# Designing a minibinder against bacterial single-stranded DNA-binding protein

The target is a bacterial single-stranded DNA-binding protein.

Target sequence: MRSVNKVILMGNLAAAPEMRSTPTGKNIATFSLATNNEWRNSAGENQRSTDFHRVVVWNGLATQCEKFLKKGSAIYLEGRLHNRSYEGNDKKRHYVTEITAEQINFIRLKKTKDGDMVSLETQDDSDEE

Starting minibinder: GIENVEVDRVEPNPEEGTIRFGDRVYRFDSVLSLQMRADPPVVILRLRDGRTINFLYRYPDAQ

This is the structural model for those sequences.
Amino acid sequence: MRSVNKVILMGNLAAAPEMRSTPTGKNIATFSLATNNEWRNSAGENQRSTDFHRVVVWNGLATQCEKFLKKGSAIYLEGRLHNRSYEGNDKKRHYVTEITAEQINFIRLKKTKDGDMVSLETQDDSDEE
Amino acid sequence: GIENVEVDRVEPNPEEGTIRFGDRVYRFDSVLSLQMRADPPVVILRLRDGRTINFLYRYPDAQ
């Protein structure tokens, strides 16, 4: 039977990608992608929460992430879940869920600019696109 | 239009607001969307003038 393992996220980077290489020389980029959820509760009050997703990117796509992405960058991605475990220095088994990115779309390309401190949970869509 | 082009390098220049694909350069403001895929390694550039260019990208040490 064929399985399905598909993740689709759109959000903003919480910080610039961290880069590393394996002993065999393969490039790896990791970053945390923030996704926001907003709703109104039964009392009519606006509510929100933010989830942070650990994203792993390999090889040439990782190199492009380093070149194109920084804290706050907006992306859409598709990938798959990867669950792994390891034994830590405390002799306990640790479990990690990561998202291996297979495709990344860059939502906004902006020139580098000091003082762009917007952020965050405020939606900035006043562009005339 | 859809065009297929082989490239070995994609380099953004955020200070100038441009992206270089081999010997081609595009301004950020001419780009409608930029998609990068890991396998096959392709960069799909859609321009605001309606062109779509598939850059067949050879990542270093592609898997």

All structures and binding outcomes here are computer predictions, not measurements.

## The binder's strands and the loops around them

The first candidate, V10L+M36A, is predicted to bind far more weakly than the starting design, our initial baseline. The binder's Val10 (strand 2) and Met36 (strand 5) both rest on the target's helical Phe68, and Met36 also reaches Leu61, Gln64 and Phe106. The variant has no reliable pose. Alanine may hollow out this hydrophobic patch, or leucine may crowd it.

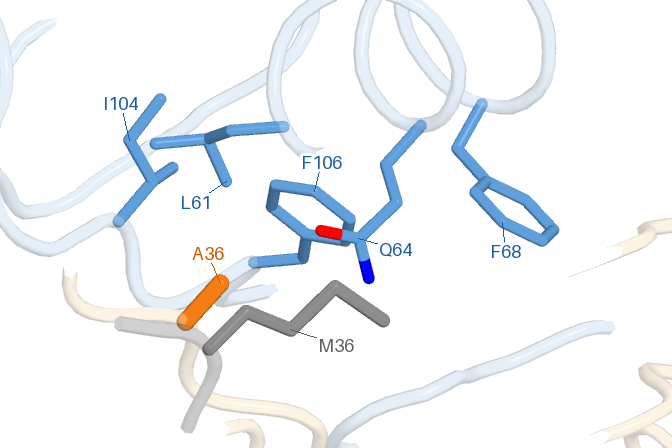
M36A near the target's Leu61, Phe68 and Phe106, with the old side chain gray, the new one orange and target residues blue. These views use one predicted model apiece and draw its polar contacts as dashes; some don't hold up in repeat predictions, and the text doesn't count them.

R37V is predicted to bind more weakly. Arg37, on binder strand 5, lies against the target's Gln103, and with valine the binder cannot be placed confidently. A short, nonpolar side chain may suit this polar neighbor poorly.

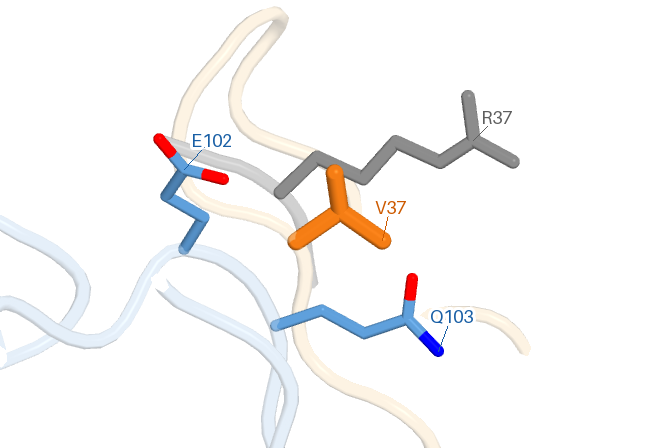
R37V beside the target's Glu102 and Gln103.

P14Q leaves predicted binding about the same, and is not kept. The binder's loop proline only grazes the target's Lys111 and Thr112, while glutamine brushes Lys67, Phe68, Lys70 and Lys111. Neither takes a firm hold.

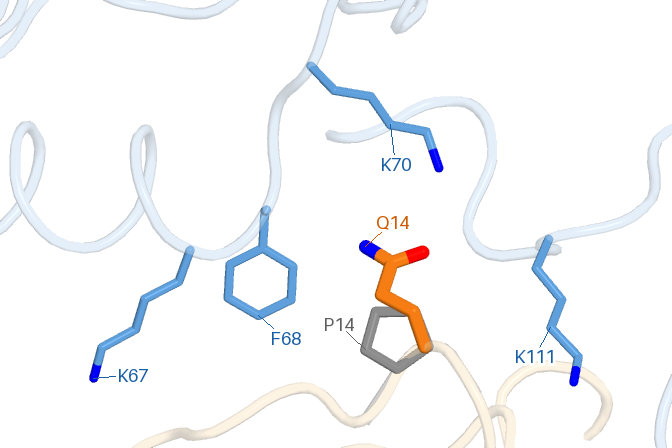
P14Q near the target's Phe68, Lys70 and Lys111, with the old binder laid onto the new pose.

With E11K+R48F, the binder is predicted to bind much more weakly. Its Glu11 (strand 2) forms a salt bridge with the target's Lys67, and its loop residue Arg48 forms another with the target's Glu129. The substitutions remove both charge pairs and put lysine beside lysine. No dependable pose remains, and their separate effects are unknown.

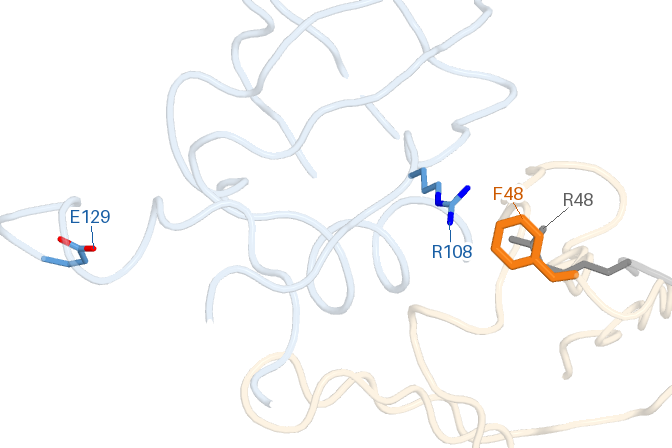
R48F near the target's Arg108 and Glu129.

P14Y is predicted to bind more tightly and becomes the baseline. Where proline made only glancing contact, tyrosine hydrogen-bonds to the backbone of the target's Phe68, packs against Lys70, and makes a backbone-to-backbone hydrogen bond with Thr112. Since glutamine brought no gain here, a large ring with a polar tip seems to be what helps.

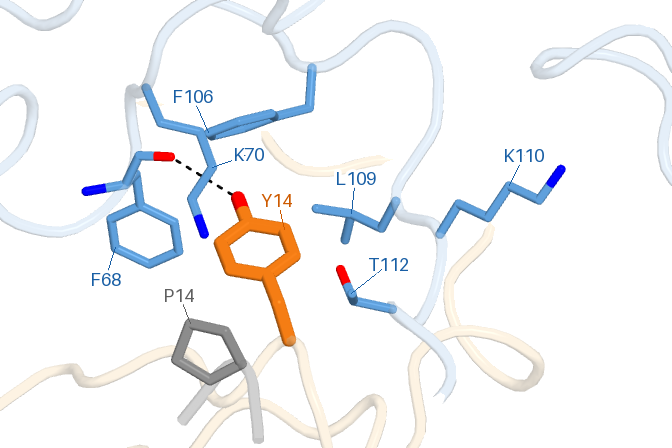
P14Y among the target's Phe68, Lys70 and Thr112.

## Loop contacts with the target's helix and tail

Y59F makes little difference to predicted binding, so tyrosine stays. In this binder loop, Tyr59 touches the target's Gly60 and hydrogen-bonds to Gln64, whereas phenylalanine only skims Gln64. The hydroxyl appears to contribute little.

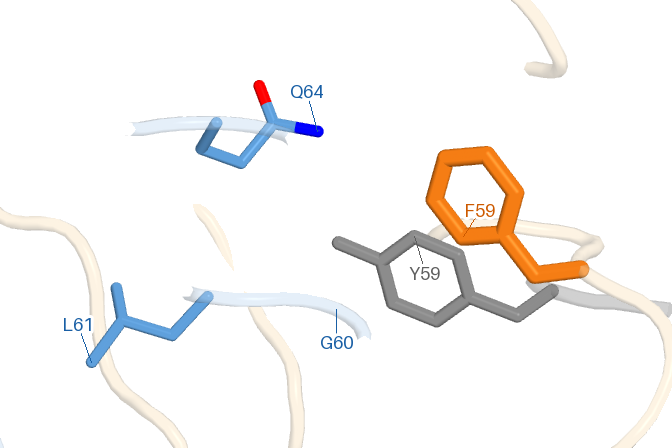
Y59F beside the target's Gly60, Leu61 and Gln64.

The candidate F28D is predicted to bind far more weakly. The binder's loop residue Phe28 lies across the target's Leu109, Lys110 and Lys111, and aspartate leaves the pose uncertain. Lysines might seem to invite an acid, but their long hydrocarbon stems, together with the leucine, probably favor a ring.

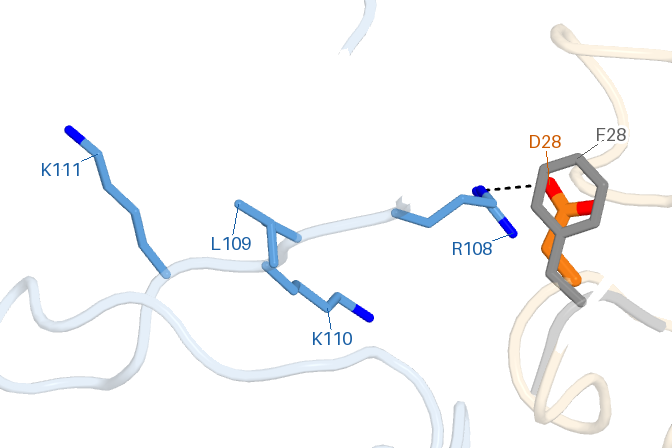
F28D beside the target's Leu109, Lys110 and Lys111.

A38L is predicted to bind more weakly. Ala38, in the loop after binder strand 5, packs against the target's Leu61 and Glu102 and shares a backbone hydrogen bond with Glu102. Leucine keeps these and adds the target's Trp58, but binder Val31 and Met36 lose packing on target Leu109 and Ile104, respectively. The extra bulk may shift the strand.

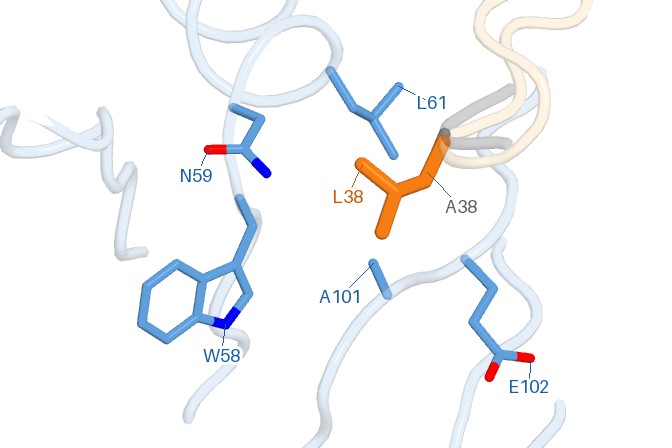
A38L near the target's Trp58, Leu61 and Glu102.

For E15W, predicted binding is much weaker. The binder's loop residue Glu15 sits near the target's Asp114, so removing a like charge might be expected to help. Yet tryptophan yields no trustworthy pose, and the contacts do not explain why.

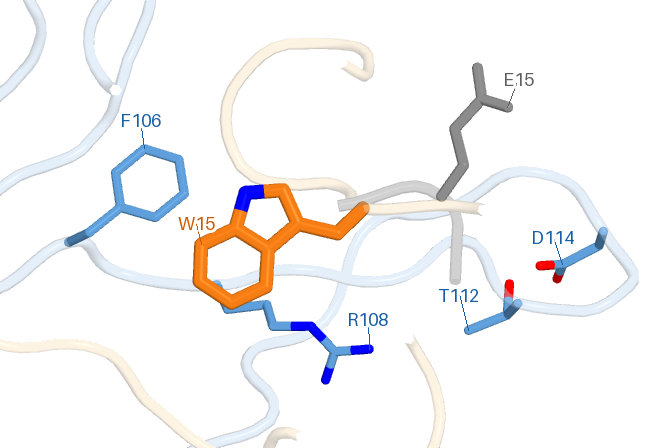
E15W near the target's Arg108, Thr112 and Asp114.

## The paired strands and neighboring loops

L34I is predicted to bind more weakly. Leu34, on binder strand 5, packs against the target's Phe68 and Phe106. Isoleucine keeps Phe106 and the backbone hydrogen bond to it, but trades Phe68 for Leu109. Branching closer to the backbone may put Phe68 out of reach.

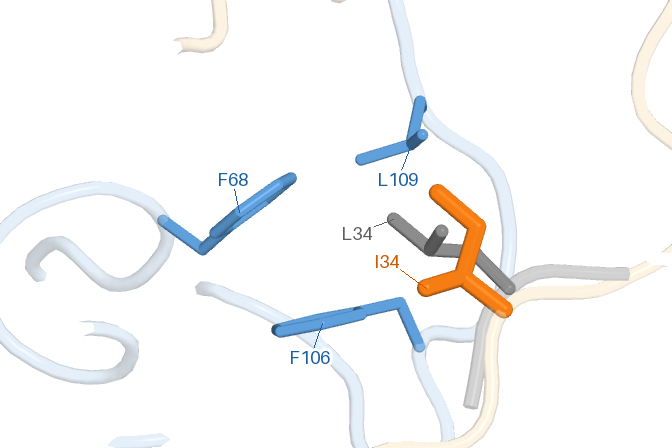
L34I among the target's Phe68, Phe106 and Leu109.

Next door, Q35M is predicted to bind more tightly and is carried into the baseline. Both glutamine and methionine lie against Gln103 and Asn105 on the target's strand. Methionine may cover them at a lower cost in shedding water, although the contacts offer no clear explanation. The Val31 and Met36 packing lost with A38L disappears here too, so that loss alone is a poor guide.

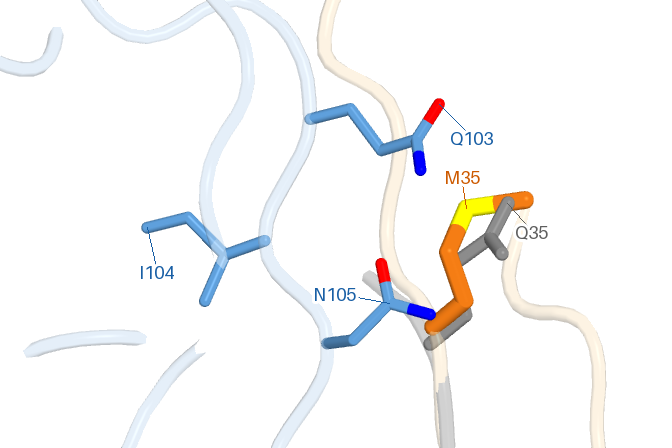
Q35M over the target's Gln103, Ile104 and Asn105.

On this baseline, Y59F again leaves predicted binding essentially unchanged and is set aside. Neither ring now holds a steady contact with the target, which fits the lack of effect.

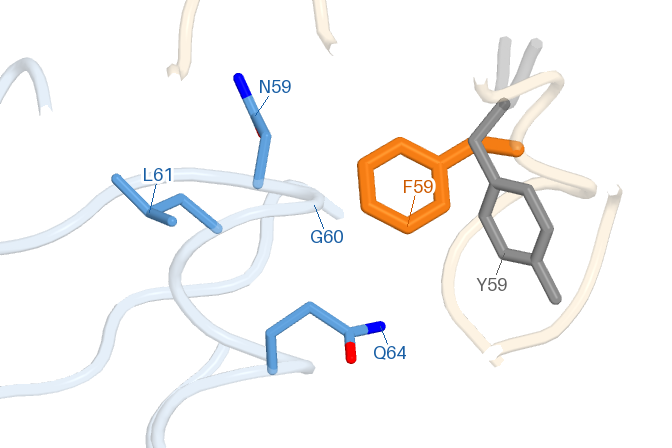
Y59F near the target's Gly60, Leu61 and Gln64.

A38M is predicted to bind far more weakly. Like leucine, methionine keeps alanine's contacts with the target's Leu61 and Glu102 and adds Trp58. Both larger residues touch more of the target yet fare worse, suggesting that this end of the strand has little room.

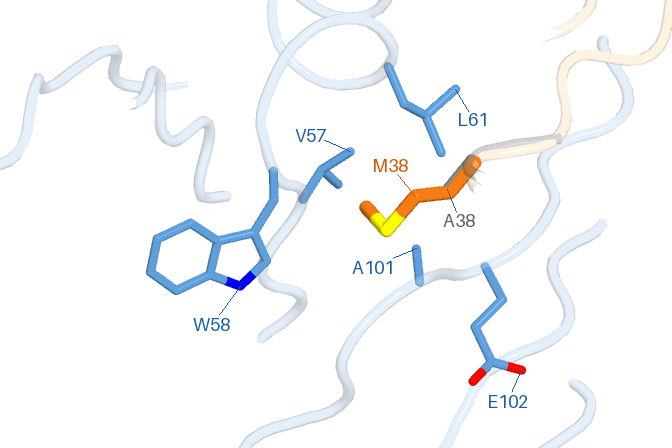
A38M near the target's Trp58, Leu61 and Glu102.

## Around the target's Gln64 and Phe68

Y57S+R58P is predicted to bind far more tightly, and both substitutions join the baseline. In this binder loop, Tyr57 hydrogen-bonded to the target's Gln64 and Arg58 had no lasting contact. Neither replacement holds the target steadily, but the binder's Tyr59 now packs against target Leu61 and Gln64. Serine may clear space, or proline may stiffen the loop into a useful shape; neither is tested alone.

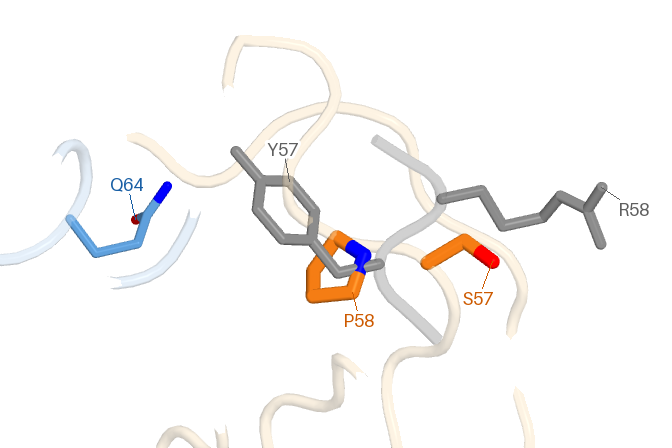
Y57S+R58P near the target's Gln64.

With I19M, the design is predicted to bind more weakly. Ile19, on binder strand 3, rests on the target's Phe68. Methionine keeps that contact and adds Leu109, but its flexible chain may support the strand less well than a branched one.

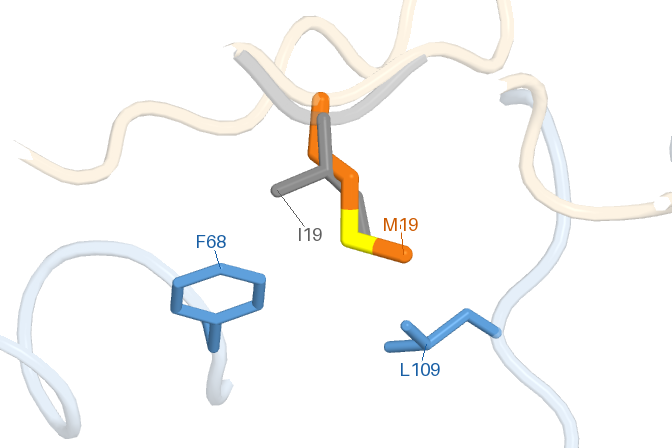
I19M beside the target's Phe68 and Leu109, with the old binder laid onto the new pose.

L34M+Y59H is predicted to bind much more weakly. Met34 retains leucine's contacts with the target's Phe68 and Phe106 and adds Leu109. His59 gives up tyrosine's packing on the target's Gly60, Leu61 and Gln64. That loss is a plausible cause, though methionine may also contribute.

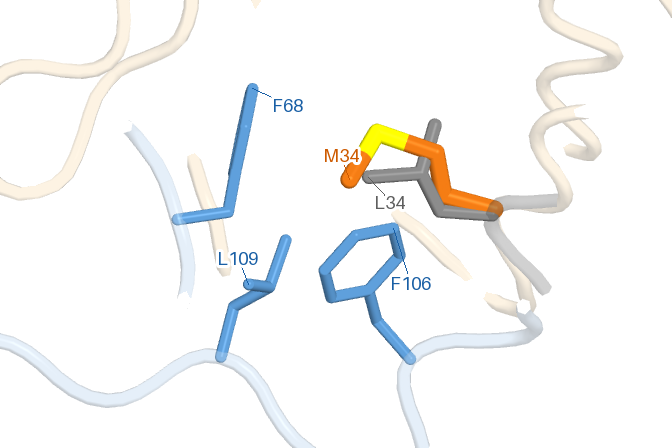
L34M among the target's Phe68, Phe106 and Leu109.

V10E is predicted to bind far more weakly. The binder's Val10 packs against the target's Phe68 while its backbone hydrogen-bonds to Lys67. With glutamate, no convincing pose emerges, probably because burying a charge against an aromatic ring is costly.

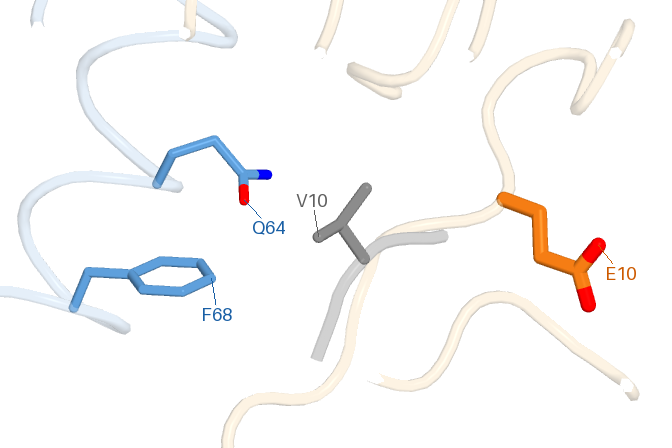
V10E near the target's Gln64 and Phe68, with the variant laid onto the earlier design's pose.

## What the target asks of a binder

The best design carries P14Y+Q35M+Y57S+R58P. It has a confidently modelled interface and is predicted to bind far more tightly than the starting design.

Final sequence: GIENVEVDRVEPNYEEGTIRFGDRVYRFDSVLSLMMRADPPVVILRLRDGRTINFLSPYPDAQ

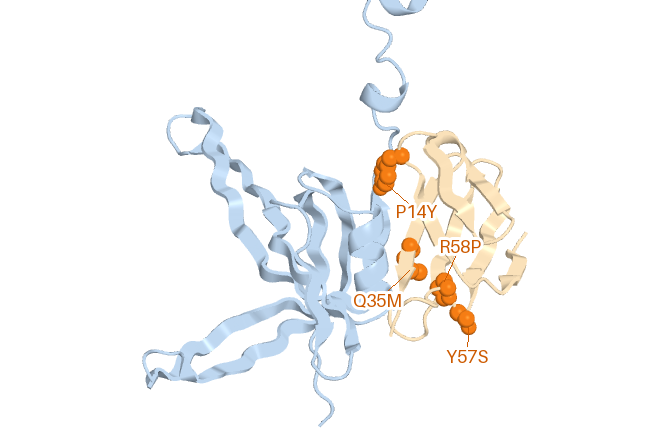
The whole final complex, with the target pale blue, the binder pale orange and side chains that differ from the start as orange spheres.

The predictions favor a nonpolar cluster around the target's Phe68, supplied by the binder's Val10, Pro12, Ile19, Leu34 and Met36. Beside it, binder residues 34, 36 and 38 pair their backbones with the target's Phe106, Ile104 and Glu102. Along this stretch, the preferred binder side chains are leucine at 34, methionine at 35, arginine at 37 (hydrogen-bonded to target Gln103) and a small alanine at 38.

Aromatic rings are favored at the edges: binder Tyr14 against target Phe68, Phe28 across target Leu109 to Lys111, and Tyr59, following Ser57 and Pro58, against target Gly60, Leu61 and Gln64. The binder's Glu11 keeps its salt bridge with the target's Lys67, though its value is never tested alone.

The predictions argue against acids at binder positions 10 and 28, tryptophan at 15, valine at 37 and bulk at 38. They also disfavor the seemingly conservative swaps I19M and L34I: around Phe68, shape appears to matter as well as hydrophobicity.